# Shaping a nanobody against a cupin domain

The target is an (S)-ureidoglycine aminohydrolase cupin domain-containing protein from Actinomycetota, possibly just one domain of it: MAVHGVEIWVDGANSAGIWQVSPGPSYFRQDENEVIYVLSGRMTVTPDGGEPLDVGAGDIAVFPLGWAGSWVIHETLRKVYITFG

The starting binder is a 121-residue nanobody: QVQLQESGGGLVQPGGSLRLSCAASGFTVGDSLMSWVRQAPGEGREWVSVILPNTDITYYVDSVKGRFTIARDNVKNTLYLLMDSLKSDDTAVYYCAKIELGTGYPGYDYWGQGTQVTVSS

Predicted structure:
């Protein structure tokens, strides 16, 4: 899996940027609140103990502080992210 | 300690079938995010399939959908890849991989040594 990212803005605990990742699985445990807007690609996110949710281009997704689960990237995914908290 | 050992590779004609096995120790396969990854000669590693922890939910790269099946046996603590309708493009070293929880980076934390699959006439 290949990861590319640009952090555009940082102010204390808050940040914004662009992130891109090639296909494959990952596991995330969020240590801050994150809102994303997907520019291209598609993925499935499955919170621990929860149901899979498909996320693709044009979608907004929210990952609150403490969210944990699996991400499976199906097509190279490029997103705008905003973290705060 | 986490250990992964792949087996079941070999030489097969196009259209043939193989079953790969990955014997695991030091952790429980059923509770882990487990994946098969392959590397063709001169290529980077390519994700093939994943099975989600504590479920039977599976995903596959598009090029193998309908032909490959990932499965696990929690009693034997073993991950499998059942490969049908093999093509020359499937020639690669196949690795069993485990993703560690809580890192926040995409990637695979533990790998086996791999098993060679060669598809040729």
């Amino acid at each position: 899996m290949a990861v590319h990212g640009v952090e555009i803005w940082v102010d204390g605990a808050n940040s914004a940027g662009i992130w891109q990742v090639s296909p494959g699985p990952s596991y995330f445990r969020q240590d801050e609140n994150e809102v994303i807007y997907v520019l291209s690609g598609r993925m499935t996110v499955t919170p621990d103990g929860g149901e899979p949710l498909d996320v693709g281009a044009g979608d907004i997704a929210v990952f609150p502080l403490g969210w944990a689960g699996s991400w499976v990237i199906h097509e190279t995914l490029r997103k705008v992210y905003i973290t705060f908290g | 300690q986490v250990q992964l050992q792949e087996s079941g590779g070999g030489l097969v004609q196009p259209g043939g079938s193989l079953r790969l096995s990955c014997a695991a120790s030091g952790f429980t396969v059923g509770d882990s995010l487990m994946s098969w990854v392959r590397q063709a000669p001169g290529e980077g590693r390519e994700w093939v399939s994943v099975i989600l922890p504590n479920t039977d939910i599976t995903y596959y790269v598009d090029s193998v959908k309908g032909r490959f099946t990932i499965a696990r046996d929690n009693v034997k603590n073993t991950l499998y890849l059942l490969m049908d309708s093999l093509k020359s493009d499937d020639t690669a070293v196949y690795y069993c991989a485990k993703i560690e929880l809580g890192t926040g980076y995409p990637g695979y934390d533990y790998w086996g040594q791999g098993t060679q699959v060669t598809v040729s006439s």

The site is mostly β-strand. The target's Pro25 and Val72 meet the binder's Trp47 and Val50. The binder's CDR2 also covers the target's Thr44, Thr46, Pro52 and His74, while CDR3 reaches its Tyr27 and a hydrophobic patch around Trp19 and Phe28. Numbering is sequential along each chain and follows no antibody scheme.

All structures and outcomes here are computed rather than measured, so real binding may differ. Each candidate is made from the running best, and its mutations carry forward only if it takes over.

## The Pro25 centre and the Tyr27 strand

Computed scoring of V50F with Y108R places this candidate far below the running best, the starting design. The binder's Val50 lies against the target's Pro25 and Val72, and its CDR3 Tyr108 against Met1 and Pro25. Phenylalanine may crowd the centre, while arginine brings charge to a nonpolar surface. The variant cannot be placed reliably, so both explanations are inferences.

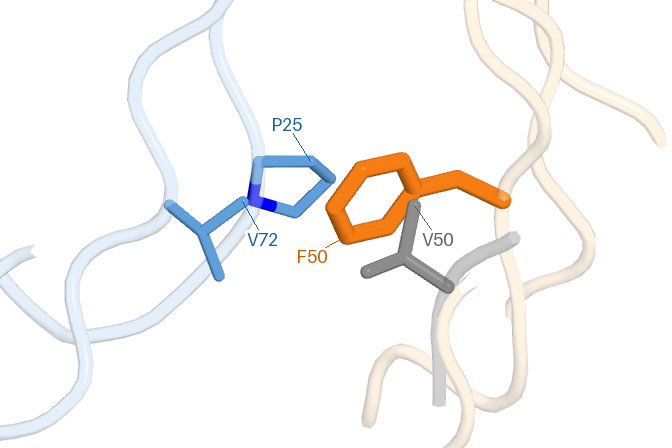
V50F beside target Pro25 and Val72, with the old side chain gray, the new one orange and target residues blue. Each close-up shows one of several predicted models, with close polar atoms joined by dashes; some don't hold up in repeat predictions, and the text doesn't count them.

The L101V and Y105R variant looks like a better binder in the prediction, and it becomes the running best. In CDR3, Leu101 contacts only the target's Tyr27, whereas Val101 adds Phe28 and Arg29. The neighbouring Gly102 gains a backbone hydrogen bond to target Tyr27, although the salt bridge from binder Asp62 to target Arg42 goes. Valine's preference for extended backbone may help the loop follow the strand. Position 105 only grazes target Phe28 before and after, but could still contribute.

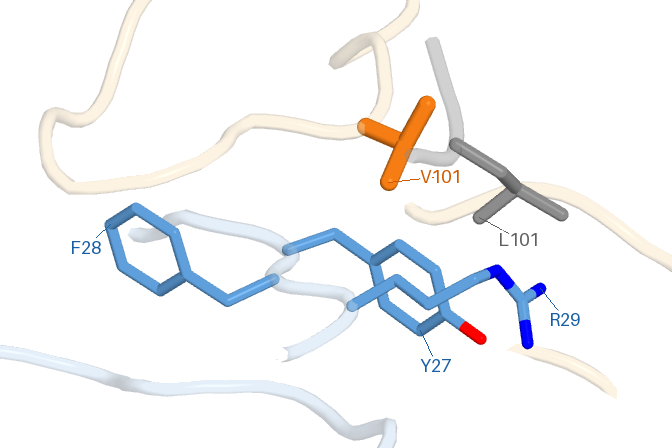
L101V beside target Tyr27, Phe28 and Arg29.

For L33D with V101A, the predicted consequence is much weaker binding. Leu33 in CDR1 rests against the target's Pro25, Ser26, Tyr27 and Ser70, and aspartate trades all that for a hydrogen bond to Ser70. The binder's Ala101 keeps only target Tyr27. Both mutations remove nonpolar surface, a loss the new bond probably cannot repay.

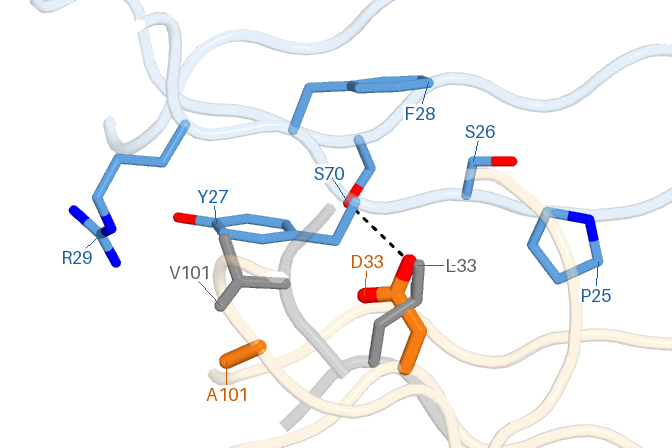
L33D and V101A with target Pro25 through Arg29 and Ser70.

When introduced together, I99L and Y108W are expected to impair binding severely. In CDR3, position 99 loses the target's Ser26 and position 108 loses Met1, leaving each with Pro25 alone. These mutations look conservative, which suggests that shape matters here as well as hydrophobicity.

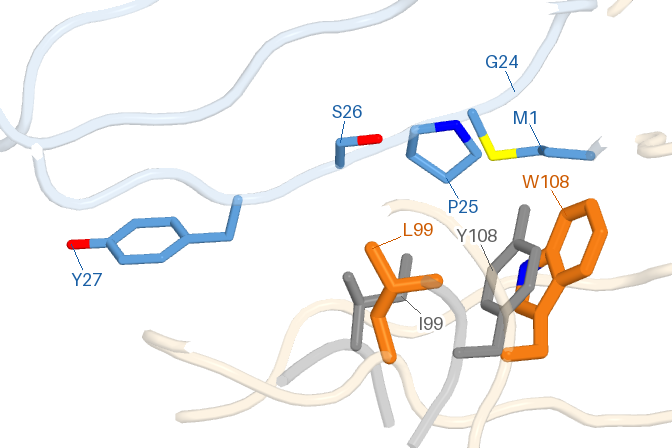
I99L and Y108W near target Met1, Pro25 and Ser26.

## The CDR2 edge and neighbouring loops

Scoring of I57Y with T103G puts its predicted binding above the running best, and both mutations are kept. Ile57 in CDR2 touches only the target's Pro52. Tyrosine keeps that contact, extends to Thr46 and hydrogen-bonds to Glu51, so a ring with a polar tip seems to suit this mixed surface.

In CDR3, position 103 goes from marginal contact to nothing steady. The binder's Asp62 regains its salt bridge to target Arg42, though near the like-charged Glu75, and binder Gly102 loses its backbone hydrogen bonds to the target. Tyrosine offers the more visible explanation, but this pair does not isolate it.

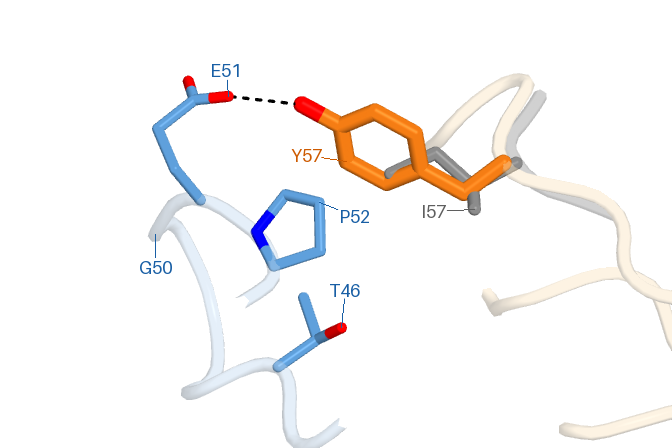
I57Y beside target Thr46, Glu51 and Pro52.

The L33I and G104V variant is modelled as a worse binder than the running best. The binder's Ile33 holds the target's Pro25 and Tyr27 but drops Ser26, and Val104 in CDR3 loses glycine's faint contact with target Phe28. The binder's Pro106 also loses target Met1 and Val21, and its Tyr108 loses Met1, which suggests that CDR3 shifts.

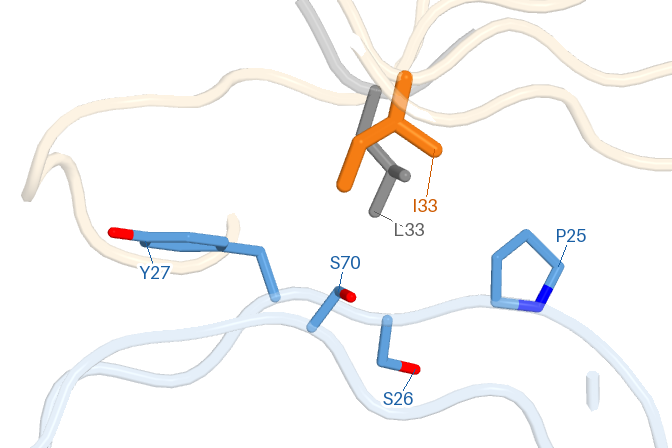
L33I beside target Pro25, Ser26, Tyr27 and Ser70.

With L52Q and Y57F, predicted binding worsens sharply. Leu52 in CDR2 covers the target's Thr46 and Ser70, whereas glutamine offers only a hydrogen bond to Ser70. Without a hydroxyl, the binder's Phe57 cannot bond to target Glu51, and it also loses Thr46 while keeping Pro52. Leaving target Thr46 without either partner may be part of the cost.

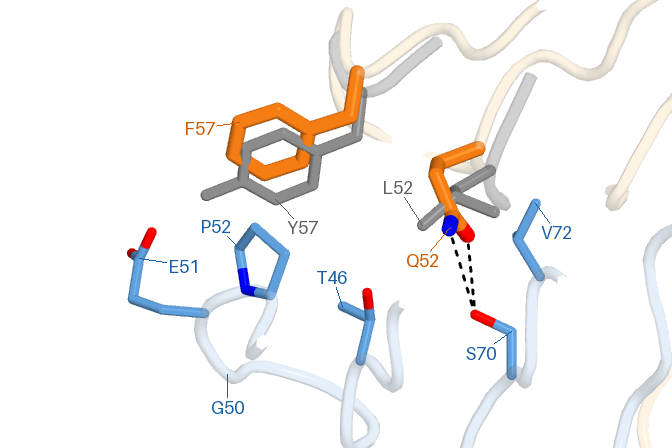
L52Q and Y57F with target Thr46, Glu51, Pro52 and Ser70.

Introducing I99L and G107N impairs computed binding. The binder's position 99 contacts target Pro25 either way. Gly107 in CDR3 skims the target's Met1, Pro25 and Ser26, while asparagine finds no lasting partner, and the adjacent Pro106 loses target Trp19 and Phe28. Glycine may permit a backbone shape that seats the proline.

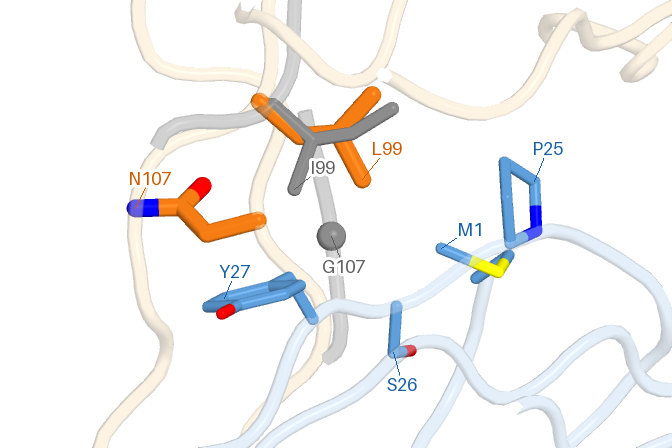
I99L and G107N near target Met1, Pro25, Ser26 and Tyr27.

## The Val72 strand and the Trp19 patch

Scoring of L33Q with V50Y leaves it far below the running best in the prediction. The binder's Leu33 and Val50 both touch the target's Pro25, with leucine also reaching Ser26 and Tyr27 and valine reaching Val72. No dependable binding orientation emerges for the variant. A polar amide and a bulky ring plausibly fit this snug, nonpolar centre poorly.

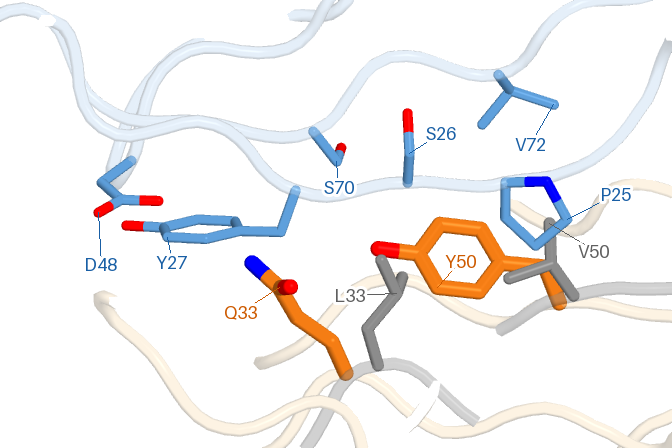
L33Q and V50Y with target Pro25, Ser26, Tyr27 and Val72.

The Y59V and G107W variant looks like a much worse binder in the model. Tyr59 in CDR2 spans the target's Thr44, Val72 and His74, which valine is probably too short to do. Tryptophan meanwhile puts a large ring where binder Gly107 runs close to the target. The complex is too uncertain to show what either new residue touches.

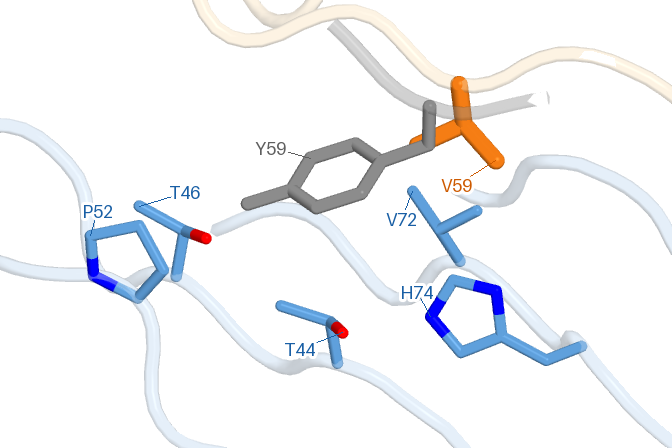
Y59V beside target Thr44, Val72 and His74.

For S35G with G104P, expected binding falls steeply. Ser35 in CDR1 only brushes the target's Pro25, as binder Gly104 does target Phe28, and the variant has no trustworthy placement. Such light contacts do not explain the result. Changed backbone flexibility might, since glycine loosens a chain and proline restricts it.

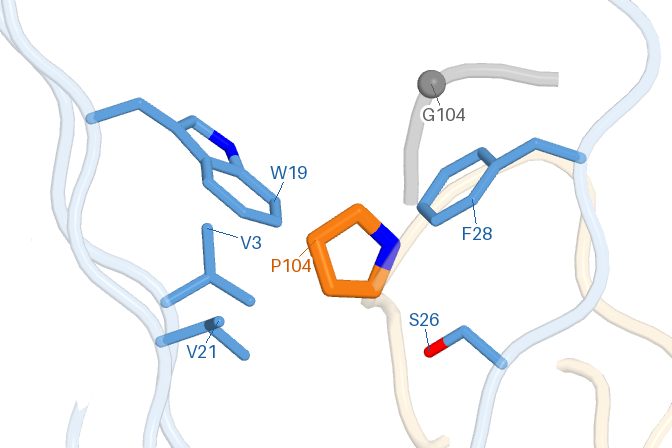
G104P, with the variant laid onto the earlier design's pose, near target Val3, Trp19, Val21 and Phe28.

Once introduced, Y57I and P106G weaken predicted binding. The binder's Pro106 nestles among the target's Met1, Val3, Trp19, Val21 and Phe28, where its nonpolar ring is a natural match. Glycine merely skims target Met1 and Ser26. Returning binder position 57 to isoleucine also gives up target Thr46 and the Glu51 bond, so both sides of the interface lose contact.

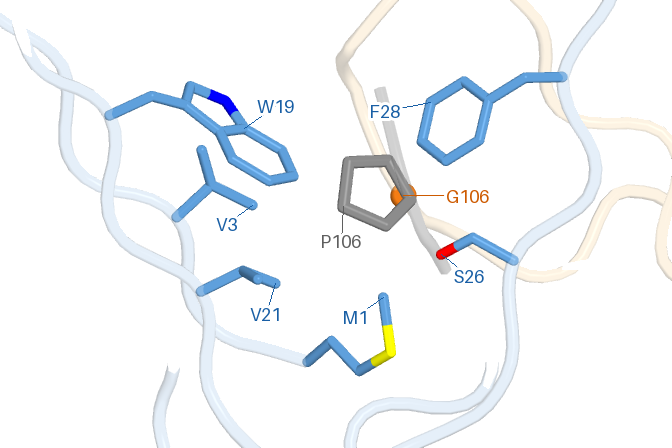
P106G among target Met1, Val3, Trp19, Val21 and Phe28.

## The Pro52, Met1 and Ser70 margins

Computed scoring ranks Y57N with Y108R far beneath the running best. The binder's Asn57 hardly reaches target Pro52 and loses Thr46 and Glu51, so polarity alone seems no substitute for tyrosine. Its Arg108 makes no steady contact where tyrosine meets target Met1 and Pro25. Binder Pro106 also comes away from target Met1, Trp19 and Val21.

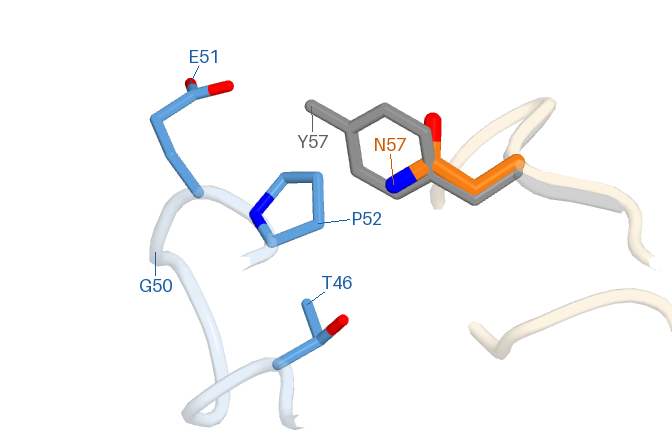
Y57N beside target Thr46, Glu51 and Pro52.

The L33H and G102M variant is predicted to be a poorer binder than the running best. The binder's His33 keeps target Tyr27 and hydrogen-bonds to Ser70, but surrenders Pro25 and Ser26. As with aspartate, that bond accompanies the loss of Pro25. Met102 in CDR3 only grazes target Arg29, adding little over glycine, and binder Leu52 loses target Thr46.

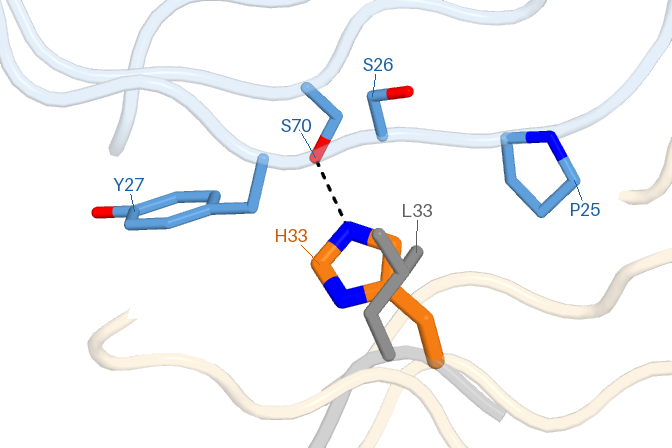
L33H beside target Pro25, Ser26, Tyr27 and Ser70.

## CDR2 and CDR3 around Pro25

With V50Y and Y57F, modelled binding worsens greatly. A large ring replaces the binder's valine against target Pro25 and Val72, and the hydroxyl available to target Glu51 is removed. The complex cannot be placed with confidence. That holds for every candidate with an aromatic at binder position 50, which points to crowding, although each carries another mutation.

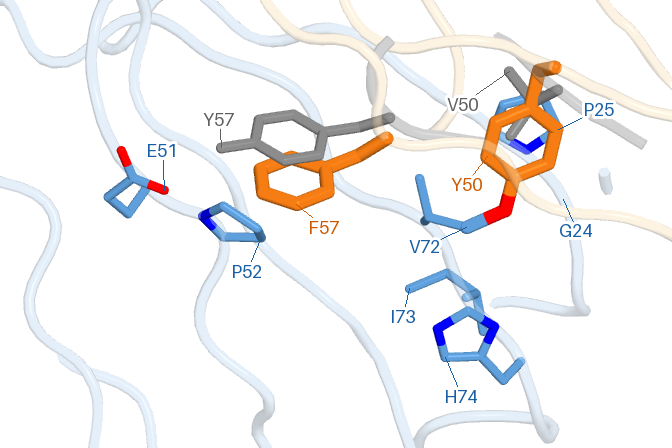
V50Y and Y57F with target Pro25, Glu51, Pro52 and Val72.

Putting Y59N and P106L into the binder is expected to damage binding severely. Asparagine removes the ring lying across target Thr44, Val72 and His74. Leucine stays hydrophobic for the target's Trp19 patch but lacks proline's compact shape and backbone constraint. With no reliable model of the complex, either mutation could be responsible.

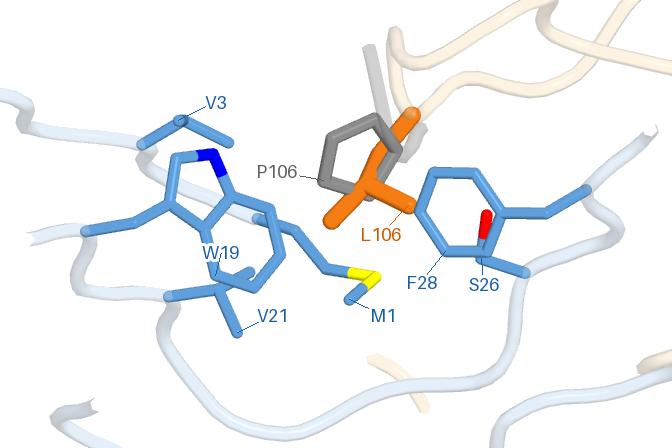
P106L among target Met1, Val3, Trp19, Val21 and Phe28.

Scoring of P53L with I99F sets its predicted binding below the running best. In CDR2, position 53 exchanges a faint touch on target Ser70 for contact with Tyr27, while binder Phe99 adds target Ser26 to Pro25. Elsewhere, however, binder Asp62 loses its salt bridge and binder Pro106 loses target Met1. The extra bulk may gain local contact at the expense of overall fit.

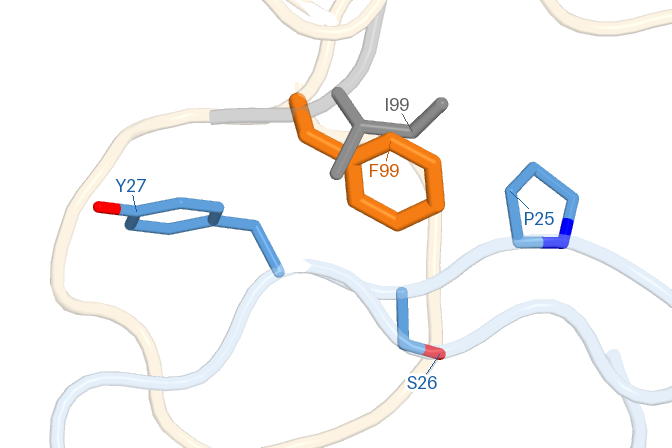
I99F beside target Pro25, Ser26 and Tyr27.

The I99T and V101K variant looks like a better binder in the prediction, and both mutations are kept. The binder's Thr99 only lightly touches target Pro25 and Tyr27, and its Lys101 retains Tyr27, plausibly through the hydrocarbon part of the side chain. Binder Gly107 gains a backbone hydrogen bond to target Pro25, while binder Leu33 loses target Ser26. A smaller residue at 99 may let CDR3 settle closer, though lysine's share cannot be separated out.

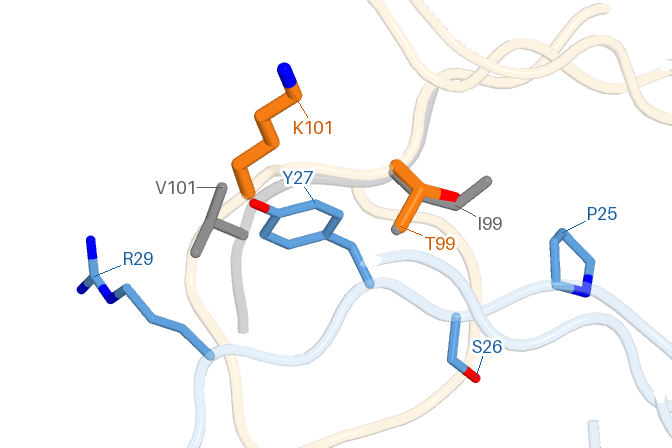
I99T and V101K with target Pro25, Ser26, Tyr27 and Arg29.

## The whole interface

The best design overall, predicted to bind far better than the start, is: QVQLQESGGGLVQPGGSLRLSCAASGFTVGDSLMSWVRQAPGEGREWVSVILPNTDYTYYVDSVKGRFTIARDNVKNTLYLLMDSLKSDDTAVYYCAKTEKGGGRPGYDYWGQGTQVTVSS

It carries I57Y, I99T, L101K (by way of valine), T103G and Y105R, and its interface is modelled with confidence.

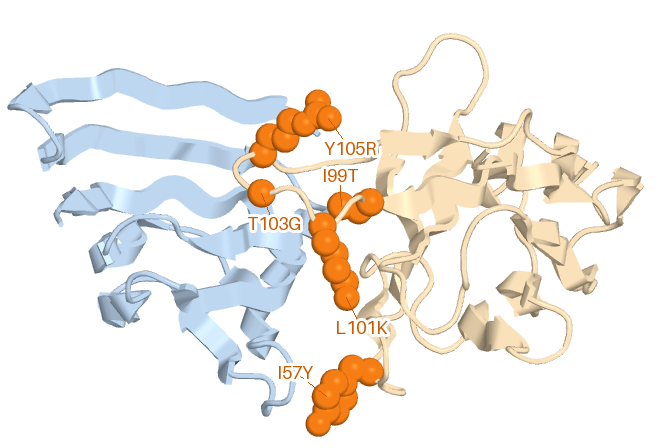
The final complex, with the target pale blue, the binder pale orange and side chains that differ from the start as orange spheres.

Because mutations come in pairs, the preferences at single positions are inferences. At the centre, the predictions favor close nonpolar contact with the target's Pro25 from the binder's Leu33, Val50, Tyr108 and the never-varied Trp47. In CDR2 they favor Leu52 over target Thr46 and Ser70, Tyr59 across the Val72 strand, and a tyrosine at 57 that can both touch Pro52 and bond to Glu51. In CDR3 they favor Pro106 in the target's hydrophobic patch, glycine at 104 and 107, and the smaller threonine at 99 together with a lysine at 101 that reaches target Tyr27.

The predictions disfavor aromatics at binder position 50, shorter side chains at 57 or 59, arginine or tryptophan at 108, and added bulk at the CDR3 glycines tested. They also argue against giving up leucine's nonpolar contacts at 33 or 52 for a hydrogen bond to the target's Ser70.